Redesigning an Antibody Fv Against a DUF669 Domain-Containing Protein

The target is a DUF669 domain-containing protein from Bacillales; its sequence is MAIKLNLNQEVKEAPQQIKAGEYEVTATNFDTKVVGDKNVISFEYEIRDDVEQEFQGRKIFQDDFFCTEKALWKIENASIAAGFTEEESEFEKYTEWAKAFLNKKLRLVVKYEEANNGKEYLRVKYYNKSRVAPPAPVDIDESELPF
The starting antibody Fv, with heavy chain (HC) and light chain (LC) each numbered sequentially, is VH: EVQLVQSGAEVKKPGASVKVSCKASGYSFDDGFMYWVRQAPGQGLEWIGEIYTDSGGTNFNEKFKSRATLTVDTSTSTAYLELSSLRSEDTAVYYCARWDQFHYWGQGTLVTVSS VL: DIQMTQSPSSLSASVGDRVTITCKASQNIASILAWFQQKPGKAPKGLIRSASTLESGVPSRFSGSGSGTDFTLTISSLQPEDFATYYCQQELDTPDTFGQGTKVEIK

This is the structural model for those sequences.
Amino acid sequence: MAIKLNLNQEVKEAPQQIKAGEYEVTATNFDTKVVGDKNVISFEYEIRDDVEQEFQGRKIFQDDFFCTEKALWKIENASIAAGFTEEESEFEKYTEWAKAFLNKKLRLVVKYEEANNGKEYLRVKYYNKSRVAPPAPVDIDESELPF
Amino acid sequence: EVQLVQSGAEVKKPGASVKVSCKASGYSFDDGFMYWVRQAPGQGLEWIGEIYTDSGGTNFNEKFKSRATLTVDTSTSTAYLELSSLRSEDTAVYYCARWDQFHYWGQGTLVTVSS
Amino acid sequence: DIQMTQSPSSLSASVGDRVTITCKASQNIASILAWFQQKPGKAPKGLIRSASTLESGVPSRFSGSGSGTDFTLTISSLQPEDFATYYCQQELDTPDTFGQGTKVEIK
């Protein structure tokens, strides 16, 4: 198996770091892990490439959801933002919730934290409903109505 | 029920340090962050910084970064703000607030700096 | 630092009035703006995050709009308990900065 190098170009720089801000994302993958004695669901998001925004296609990693009753507020916020309905409000297991959250679209606000070792890590701060309306027929253009 | 209970009022001289505590109850302390904000008498709000309670990571207003330290003690569910080299301009009510909705603010801690 | 400028600095209104408070950022902050209410002697209370998302337990007469640099808080029908000072805050860029406040007085 051979490789071919393109040596006639300038040295490429590393991709620009994702900026803090807000992004339309899809929840694309999760893993489970144990932190201390607690089960954790760790989500990954992709910045949507079908919405005009910076960093399309880039990943936001390690959004951790602790699987405890005291931490349900975070699962609830993410679910409301993802448009969960009343029919999607009960789950036998946290991983069933995670499967329901997969492929959901939402709008994240993300901000960096500076860790004790000086490295910066991108964290999800808020979960908001997507502002990209789904393509659904509407008989009247609401922007034309005075009321 | 979430509660944030702050330490009592302090009177300090210029050049001293102050350490304000904020004890949390009624939620999982380890999976959020704590904001610190101050309000000088008759003035608006000023963000000091924030600390992520799971990692100890921080963000600071540069104005305070050289004088402020944010820490957490997860065994007691308590966050701390320490501000050193105090000046009269640091006289303010200092608030902690939890990360998720700003619905849960501490009662405030008045720090008075006077000679 | 991103400067946040509120208008007006104060206003007087009657119960039932529609009240509008504006907030202007010195640079584009997308929709990463929060609104807070503070009554005298009390800690602030969050009303709106991300420009338009109403916080839990906040009455529906409060609404927020805007993106970029220009933002609006609206109280659709002012109530006696809405007498307070209102602050906007940007959360895009460190330091997080607040507007100078708008005092709403009930006539």
Every structure and every effect on binding described here was computed, not measured: these are likely but unverified predictions.

1. The first design carried two replacements in the heavy chain, D31N in CDR-H1 and D100E in CDR-H3. In the starting antibody, HC D31 packed against target F66 and HC D100 against target W73. The pair is predicted to strengthen binding, and the design became the running best. The side chain of HC N31 hydrogen-bonded to the backbone of target D64 and F66 while touching F66, W73 and K74. HC E100 stayed on W73, and its backbone gained a hydrogen bond to target N77. HC Y35 lost its contacts with target K125. A likely reason is that a neutral amide suits exposed backbone better than a charged acid, though the two changes were not separated.

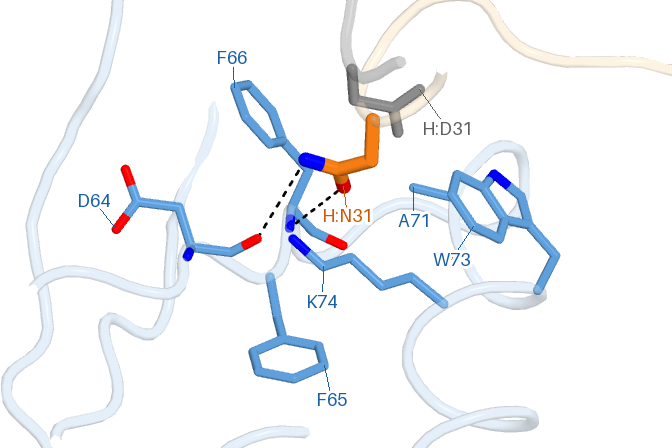
HC D31N beside target residues D64, F66, W73 and K74, with the old side chain in gray, the new one in orange and the target in blue. Dashes in these pictures mark polar contacts in a single prediction; the discussion ignores those that don't recur across predictions.

2. The next design combined S28T and N31D, both in CDR-H1 of the heavy chain. HC S28 packed on target K70, while HC N31 held the backbone of D64 and F66 and touched F66, W73 and K74. Computed binding went down, and the running best was kept. HC T28 reached W73 as well as K70, and HC D31 formed a salt bridge with target K74, but the hydrogen bonds to the target backbone were gone. The new charge pair apparently did not repay that loss, although the threonine may also have contributed.

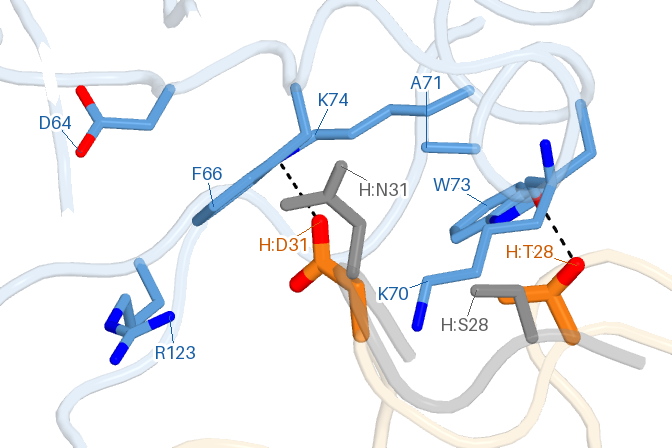
HC N31D and S28T near target residues D64, F66, K70, W73 and K74.

3. Here T58R in CDR-H2 of the heavy chain was paired with T94E in CDR-L3 of the light chain. HC T58 shared a backbone-to-backbone hydrogen bond with target E114, and LC T94 made only slight contact with target K111. This was a poorer predicted binder than the running best, which stayed in place. Both new side chains found partners: HC R58 hydrogen-bonded to target N116 while keeping the backbone bond, and LC E94 formed a salt bridge with K111. HC Y35 also regained K125. Elsewhere, however, HC N31 lost its hydrogen bonds to the backbone of D64 and F66, which may be where the cost arose.

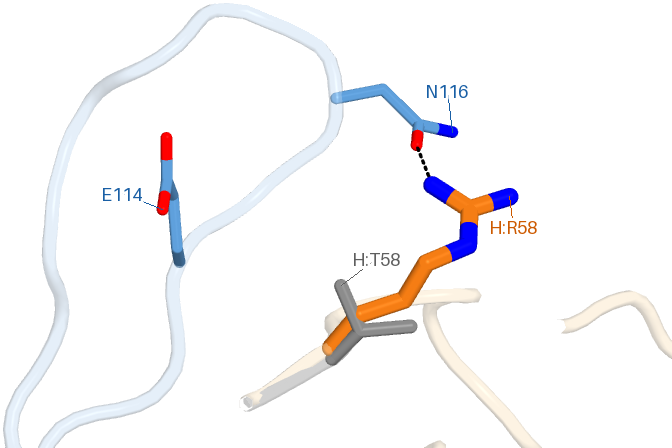
HC T58R beside target residues E114 and N116.

4. Four replacements were made together: S28G in CDR-H1 of the heavy chain, A30F and I32V in CDR-L1, and E91D in CDR-L3. HC S28 packed on target K70, LC A30 on E22, and LC I32 on G21, E22 and V109. LC E91 packed on and hydrogen-bonded to target Y126. The set is predicted to be helpful, and it became the running best. The backbone of HC G28 hydrogen-bonded to W73, LC F30 covered G21 and E22, and LC V32 kept only V109. LC D91 held on to Y126 and added salt bridges with K111 and K125. An acid between two lysines is a sensible match of charge, but no single replacement can claim the gain.

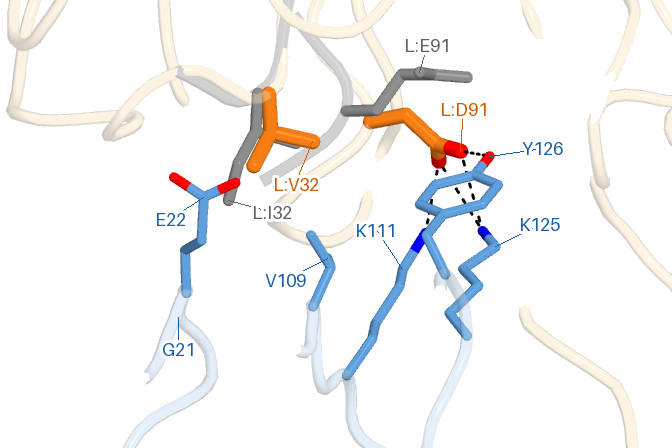
LC E91D and I32V near target residues G21, E22, V109, K111, K125 and Y126.

5. A single replacement followed, W99F in CDR-H3 of the heavy chain, where the tryptophan packed on target Y126. Computed binding went up, and the phenylalanine was carried forward. HC F99 packed on the same tyrosine, so one aromatic ring system stood in for another. The backbone of HC E100 regained its bond to target N77, yet several polar contacts disappeared, including the salt bridge between LC D91 and K125. The contacts alone do not explain the improvement.

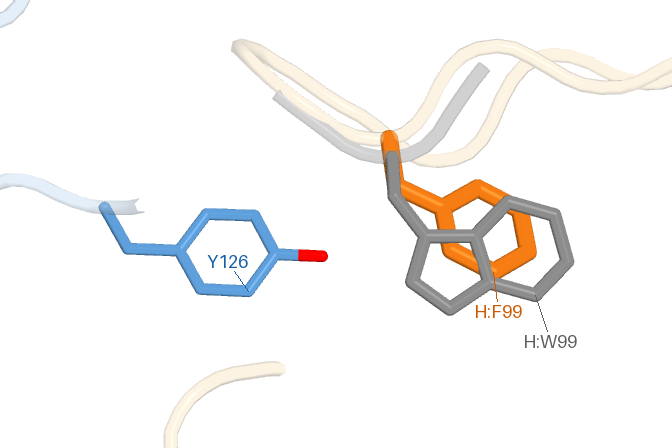
HC W99F beside target residue Y126.

6. The heavy chain then received Y35R in CDR-H1 and R98Y in CDR-H3. HC Y35 packed on and hydrogen-bonded to target K125, whereas HC R98 only grazed W73. The design is predicted to weaken binding, so the running best did not change. HC R35 lost K125 and made little contact with Y126, and HC Y98 touched W73 no more than the arginine had. Arginine and lysine are both positively charged, which probably makes arginine a poor neighbor for K125.

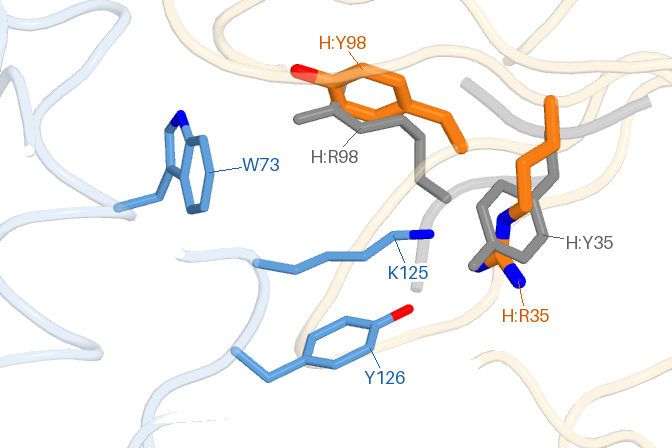
HC Y35R and R98Y near target residues W73, K125 and Y126.

7. This design joined F33W in CDR-H1 to Q101P in CDR-H3, both in the heavy chain. HC F33 packed on target K125 and Y126, and HC Q101 on N77. Compared with the running best, it was a poorer predicted binder and was set aside. HC W33 moved to target E113, and HC P101 to W73. Nearby, HC Y52 lost E113 and R123, and HC D54 lost its salt bridge with R123. The bulk of tryptophan may have disturbed these neighbors, though the proline could share the blame.

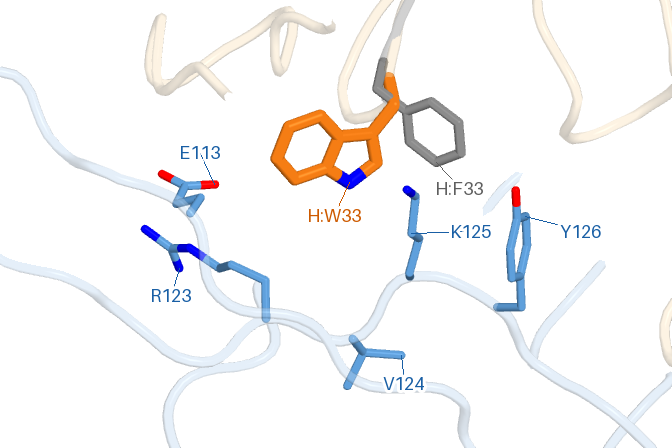
HC F33W near target residues E113, R123, K125 and Y126.

8. Two leucines came next: F29L in CDR-H1 of the heavy chain and D93L in CDR-L3 of the light chain. HC F29 met the target only through a backbone-to-backbone hydrogen bond with K70, and LC D93 scarcely reached K111. The pair is predicted to be helpful, and it became the running best. Neither leucine made a substantial contact of its own. The backbone bond to K70 passed to HC G28, HC Q101 hydrogen-bonded to N77, and the backbone of LC D91 bonded to K111, while HC D30 lost K70. These shifts do not clearly account for the gain.

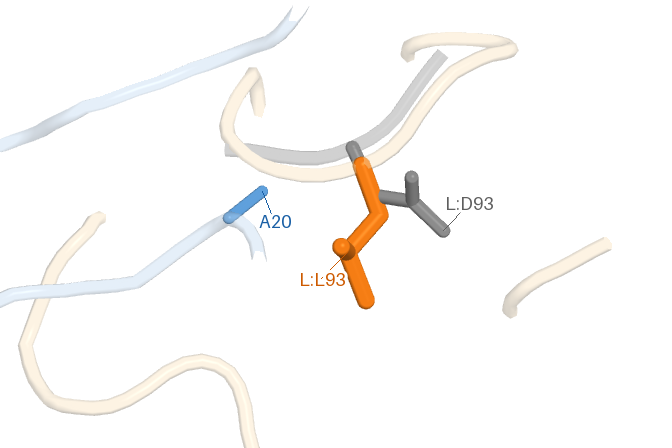
LC D93L beside target residue A20.

9. D54I in CDR-H2 of the heavy chain was tested with S31F in CDR-L1 of the light chain. HC D54 packed on target F66 and formed a salt bridge with R123. LC S31 hydrogen-bonded to R131, and its backbone bonded to E22. Computed binding fell by a large margin, and the running best remained. HC I54 kept F66 but had no charge to offer R123. LC F31 kept the backbone bond and packed on R107 and R131, without the hydrogen bond to R131. Losing the acid opposite an arginine is a plausible cause, but the phenylalanine cannot be cleared.

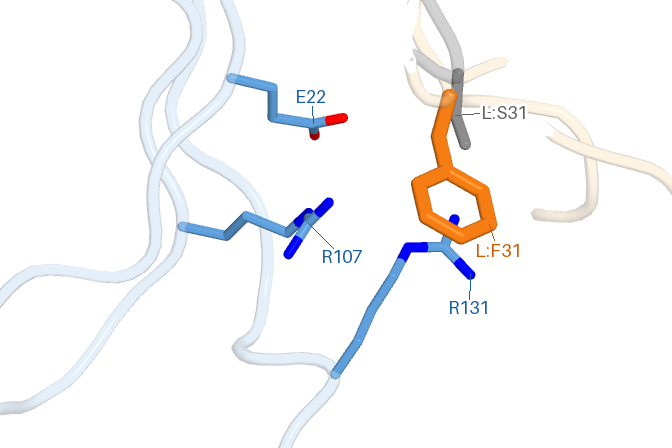
LC S31F near target residues E22, R107 and R131.

10. In the heavy chain, F33G in CDR-H1 was combined with E100F in CDR-H3. HC F33 packed on target K125 and Y126. HC E100 packed on W73, and its backbone bonded to N77. This design is predicted to bind less well than the running best, which was retained. HC G33 had no lasting contact with the target. HC F100 packed on W73 and K125, but the bond to N77 was lost. Glycine has no side chain with which to replace the phenylalanine's packing, a likely part of the deficit.

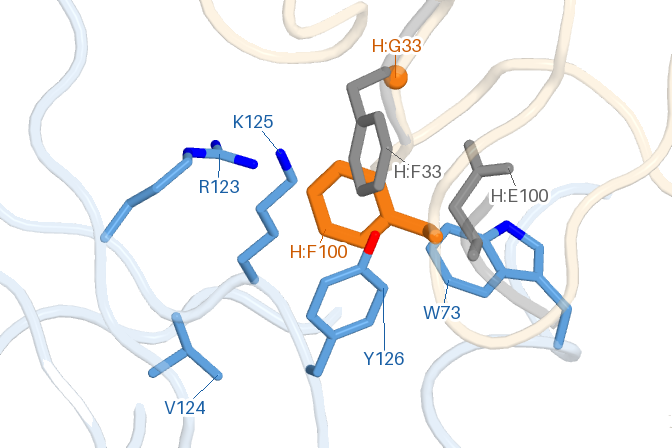
HC F33G and E100F near target residues W73, K125 and Y126.

11. N31D in CDR-H1 of the heavy chain returned, this time with D91G in CDR-L3 of the light chain. HC N31 hydrogen-bonded to the backbone of target D64 and F66. LC D91 combined a salt bridge with K125, a hydrogen bond to and packing on Y126, and backbone bonds to K111 and K125. The combination was a far poorer predicted binder, and the running best stood. HC D31 exchanged its backbone partners for a salt bridge with K74, and LC G91 kept only the backbone bond to K125. Two well-connected side chains were lost together, so their shares cannot be divided.

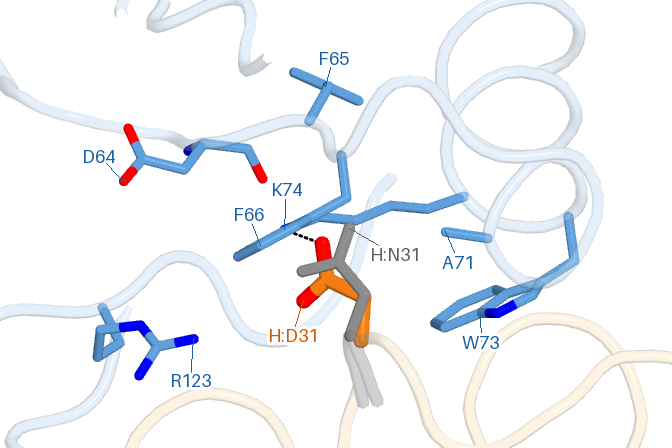
HC N31D beside target residues D64, F66, W73 and K74.

12. Four positions changed in this design: F33W in CDR-H1 and T58V in CDR-H2 of the heavy chain, and D91Y and D96E in CDR-L3 of the light chain. HC F33 packed on target K125 and Y126, HC T58 shared its backbone bond with E114, LC D91 engaged K111, K125 and Y126, and LC D96 formed a salt bridge with K111. The set is predicted to be strongly harmful, and the running best was unchanged. HC W33 packed on E113, R123 and K125, and HC V58 kept its backbone bond. LC E96 paired with both K111 and K125, but LC Y91 only packed on Y126. The missing acid at LC 91 may matter, as may the lost salt bridge between HC D54 and R123.

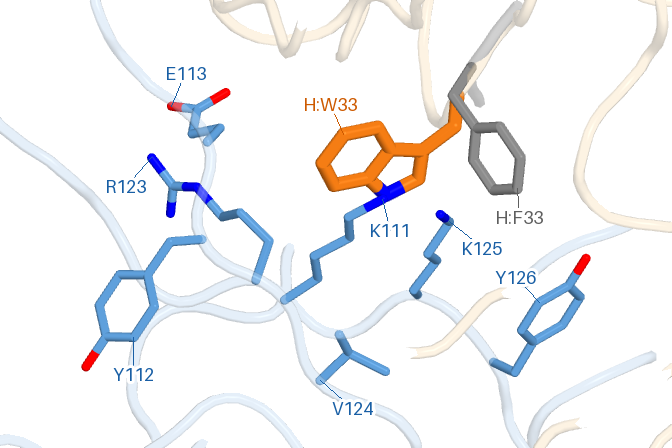
HC F33W near target residues E113, R123, K125 and Y126.

13. G28F in CDR-H1 of the heavy chain was joined by D91E in CDR-L3 of the light chain. The backbone of HC G28 hydrogen-bonded to target K70 and W73, while LC D91 served K111, K125 and Y126. Computed binding dropped sharply, leaving the running best in place. HC F28 lost both backbone bonds and hardly met K70. LC E91 kept Y126 and a backbone bond to K125, but not the salt bridge with K125 or the bond to K111. The longer acid may fit this spot less well, although the phenylalanine's effect is mixed in.

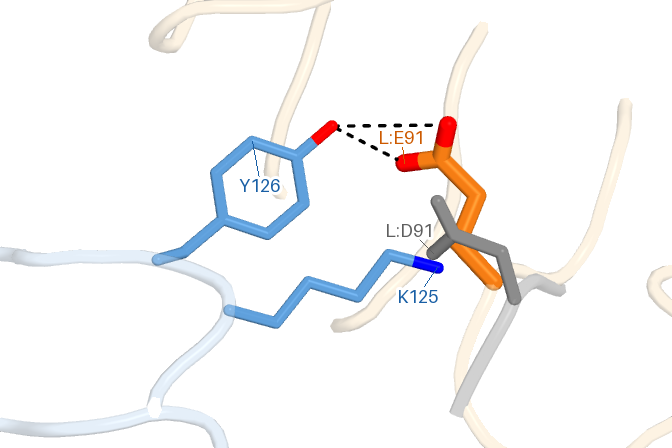
LC D91E beside target residues K125 and Y126.

14. Both replacements in this design lay in CDR-L3 of the light chain: D91L and T94W. LC D91 had its salt bridge with target K125 and its contacts with K111 and Y126, and LC T94 just brushed K111. The pair is predicted to weaken binding, and the running best was kept. LC L91 still packed on Y126, and its backbone still bonded to K111, but it could not pair with a lysine's charge. LC W94 packed on E114. The lost charge is a reasonable explanation, with the tryptophan's part unknown.

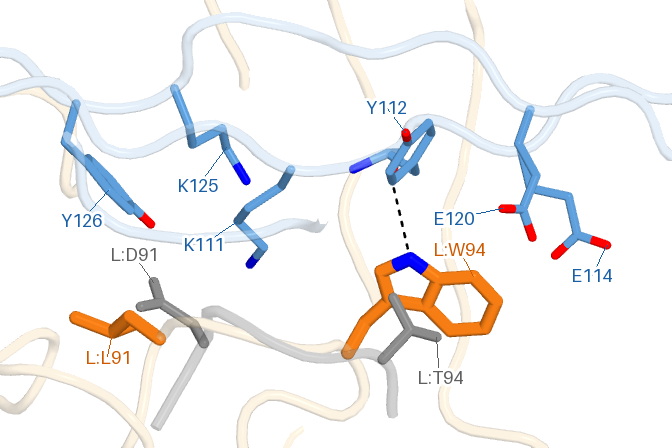
LC D91L and T94W near target residues K111, E114, K125 and Y126.

15. E100M in CDR-H3 of the heavy chain was tried alone. HC E100 packed on target W73, and its backbone hydrogen-bonded to N77. The replacement is predicted to be harmful, and the glutamate stayed in the running best. HC M100 still packed on W73, but the backbone bond to N77 disappeared, as did the hydrogen bond from HC Q101 to N77. Packing on W73 was therefore not enough, and the loss of hydrogen bonds around N77 probably contributed.

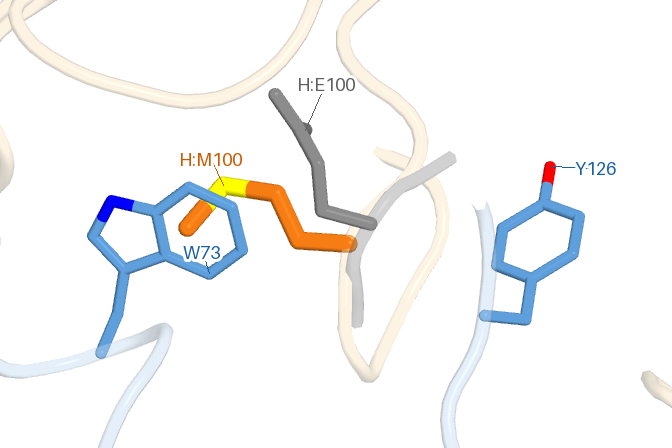
HC E100M near target residues W73 and Y126.

16. L92M and D96R altered CDR-L3 of the light chain. LC L92 packed on target A20 and G21, and LC D96 formed a salt bridge with K111. The result was a poorer predicted binder, so the running best held. LC M92 kept its neighbors and added V109. LC R96, however, lay close to K111 and K125 with the same positive charge, and HC E50 lost its salt bridge with K111. Like charges repel, which makes the arginine the more suspect change, though it was not tested alone.

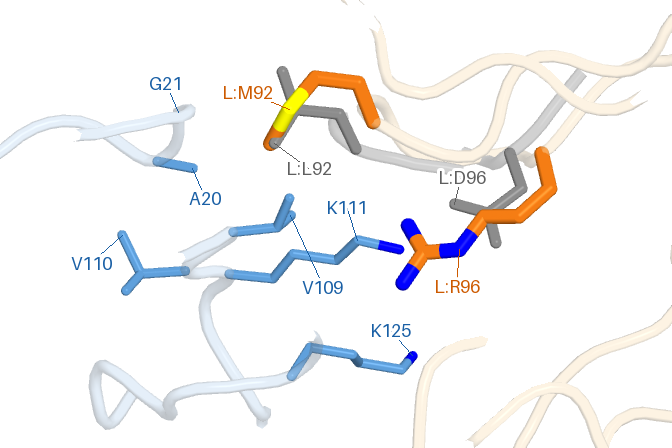
LC L92M and D96R near target residues A20, G21, V109, K111 and K125.

17. This design made four replacements in the heavy chain: Y27H and G28N in CDR-H1, D54N in CDR-H2 and Q101R in CDR-H3. HC Y27 packed on target W73, and the backbone of HC G28 bonded to K70 and W73. HC D54 packed on F66 and paired with R123, and HC Q101 packed on W73 and hydrogen-bonded to N77. Computed binding went down, and the running best was not replaced. HC H27 stayed on W73, but HC N28 merely packed on K70, HC N54 lost R123, and HC R101 kept only packing on N77. Neutral asparagine cannot form the salt bridge that aspartate made, one likely cost among several.

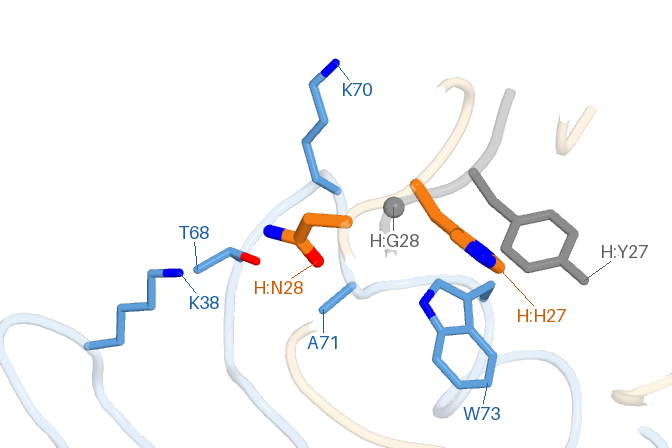
HC Y27H and G28N near target residues K70 and W73.

The best design overall was the one from paragraph 8, a far better predicted binder than the starting antibody. It carries HC S28G, F29L, D31N, W99F and D100E, and LC A30F, I32V, E91D and D93L: VH: EVQLVQSGAEVKKPGASVKVSCKASGYGLDNGFMYWVRQAPGQGLEWIGEIYTDSGGTNFNEKFKSRATLTVDTSTSTAYLELSSLRSEDTAVYYCARFEQFHYWGQGTLVTVSS VL: DIQMTQSPSSLSASVGDRVTITCKASQNIFSVLAWFQQKPGKAPKGLIRSASTLESGVPSRFSGSGSGTDFTLTISSLQPEDFATYYCQQDLLTPDTFGQGTKVEIK

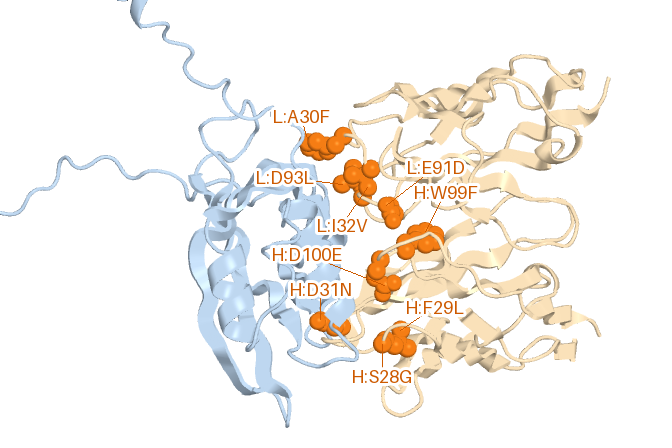
The whole final complex, with the target in pale blue, the binder in pale orange and the side chains that differ from the start as orange spheres.

What this target appears to want is acids facing its basic residues. The predictions favor aspartate at LC 91, near K111 and K125; glycine, tyrosine, glutamate and leucine there all belonged to weaker designs, though always with other changes. They also favor an acid at LC 96 for K111, with arginine a poor prospect, and aspartate at HC 54 for R123, where isoleucine and asparagine both appeared in losing sets.

In CDR-H1, the predictions favor asparagine at HC 31, whose side chain can bond to the backbone of D64 and F66; both returns to aspartate came in weaker designs. Glycine suits HC 28, where its backbone can meet K70 and W73. Phenylalanine at HC 33 packs on K125 and Y126, and neither tryptophan nor glycine matched it in the combinations tried. Tyrosine at HC 35 is preferred to arginine beside K125.

In CDR-H3, glutamate at HC 100 is supported by a replacement tested alone, and so is phenylalanine over tryptophan at HC 99, though the contacts do not show why. Glutamine at HC 101 can bond to N77, while proline and arginine came only in weaker designs. The features to avoid are added positive charge near K111 and K125, loss of the acids that face basic residues, and new contacts bought by giving up hydrogen bonds to the target's backbone. Most of these lessons come from grouped replacements, so they are best treated as predictions to test one position at a time.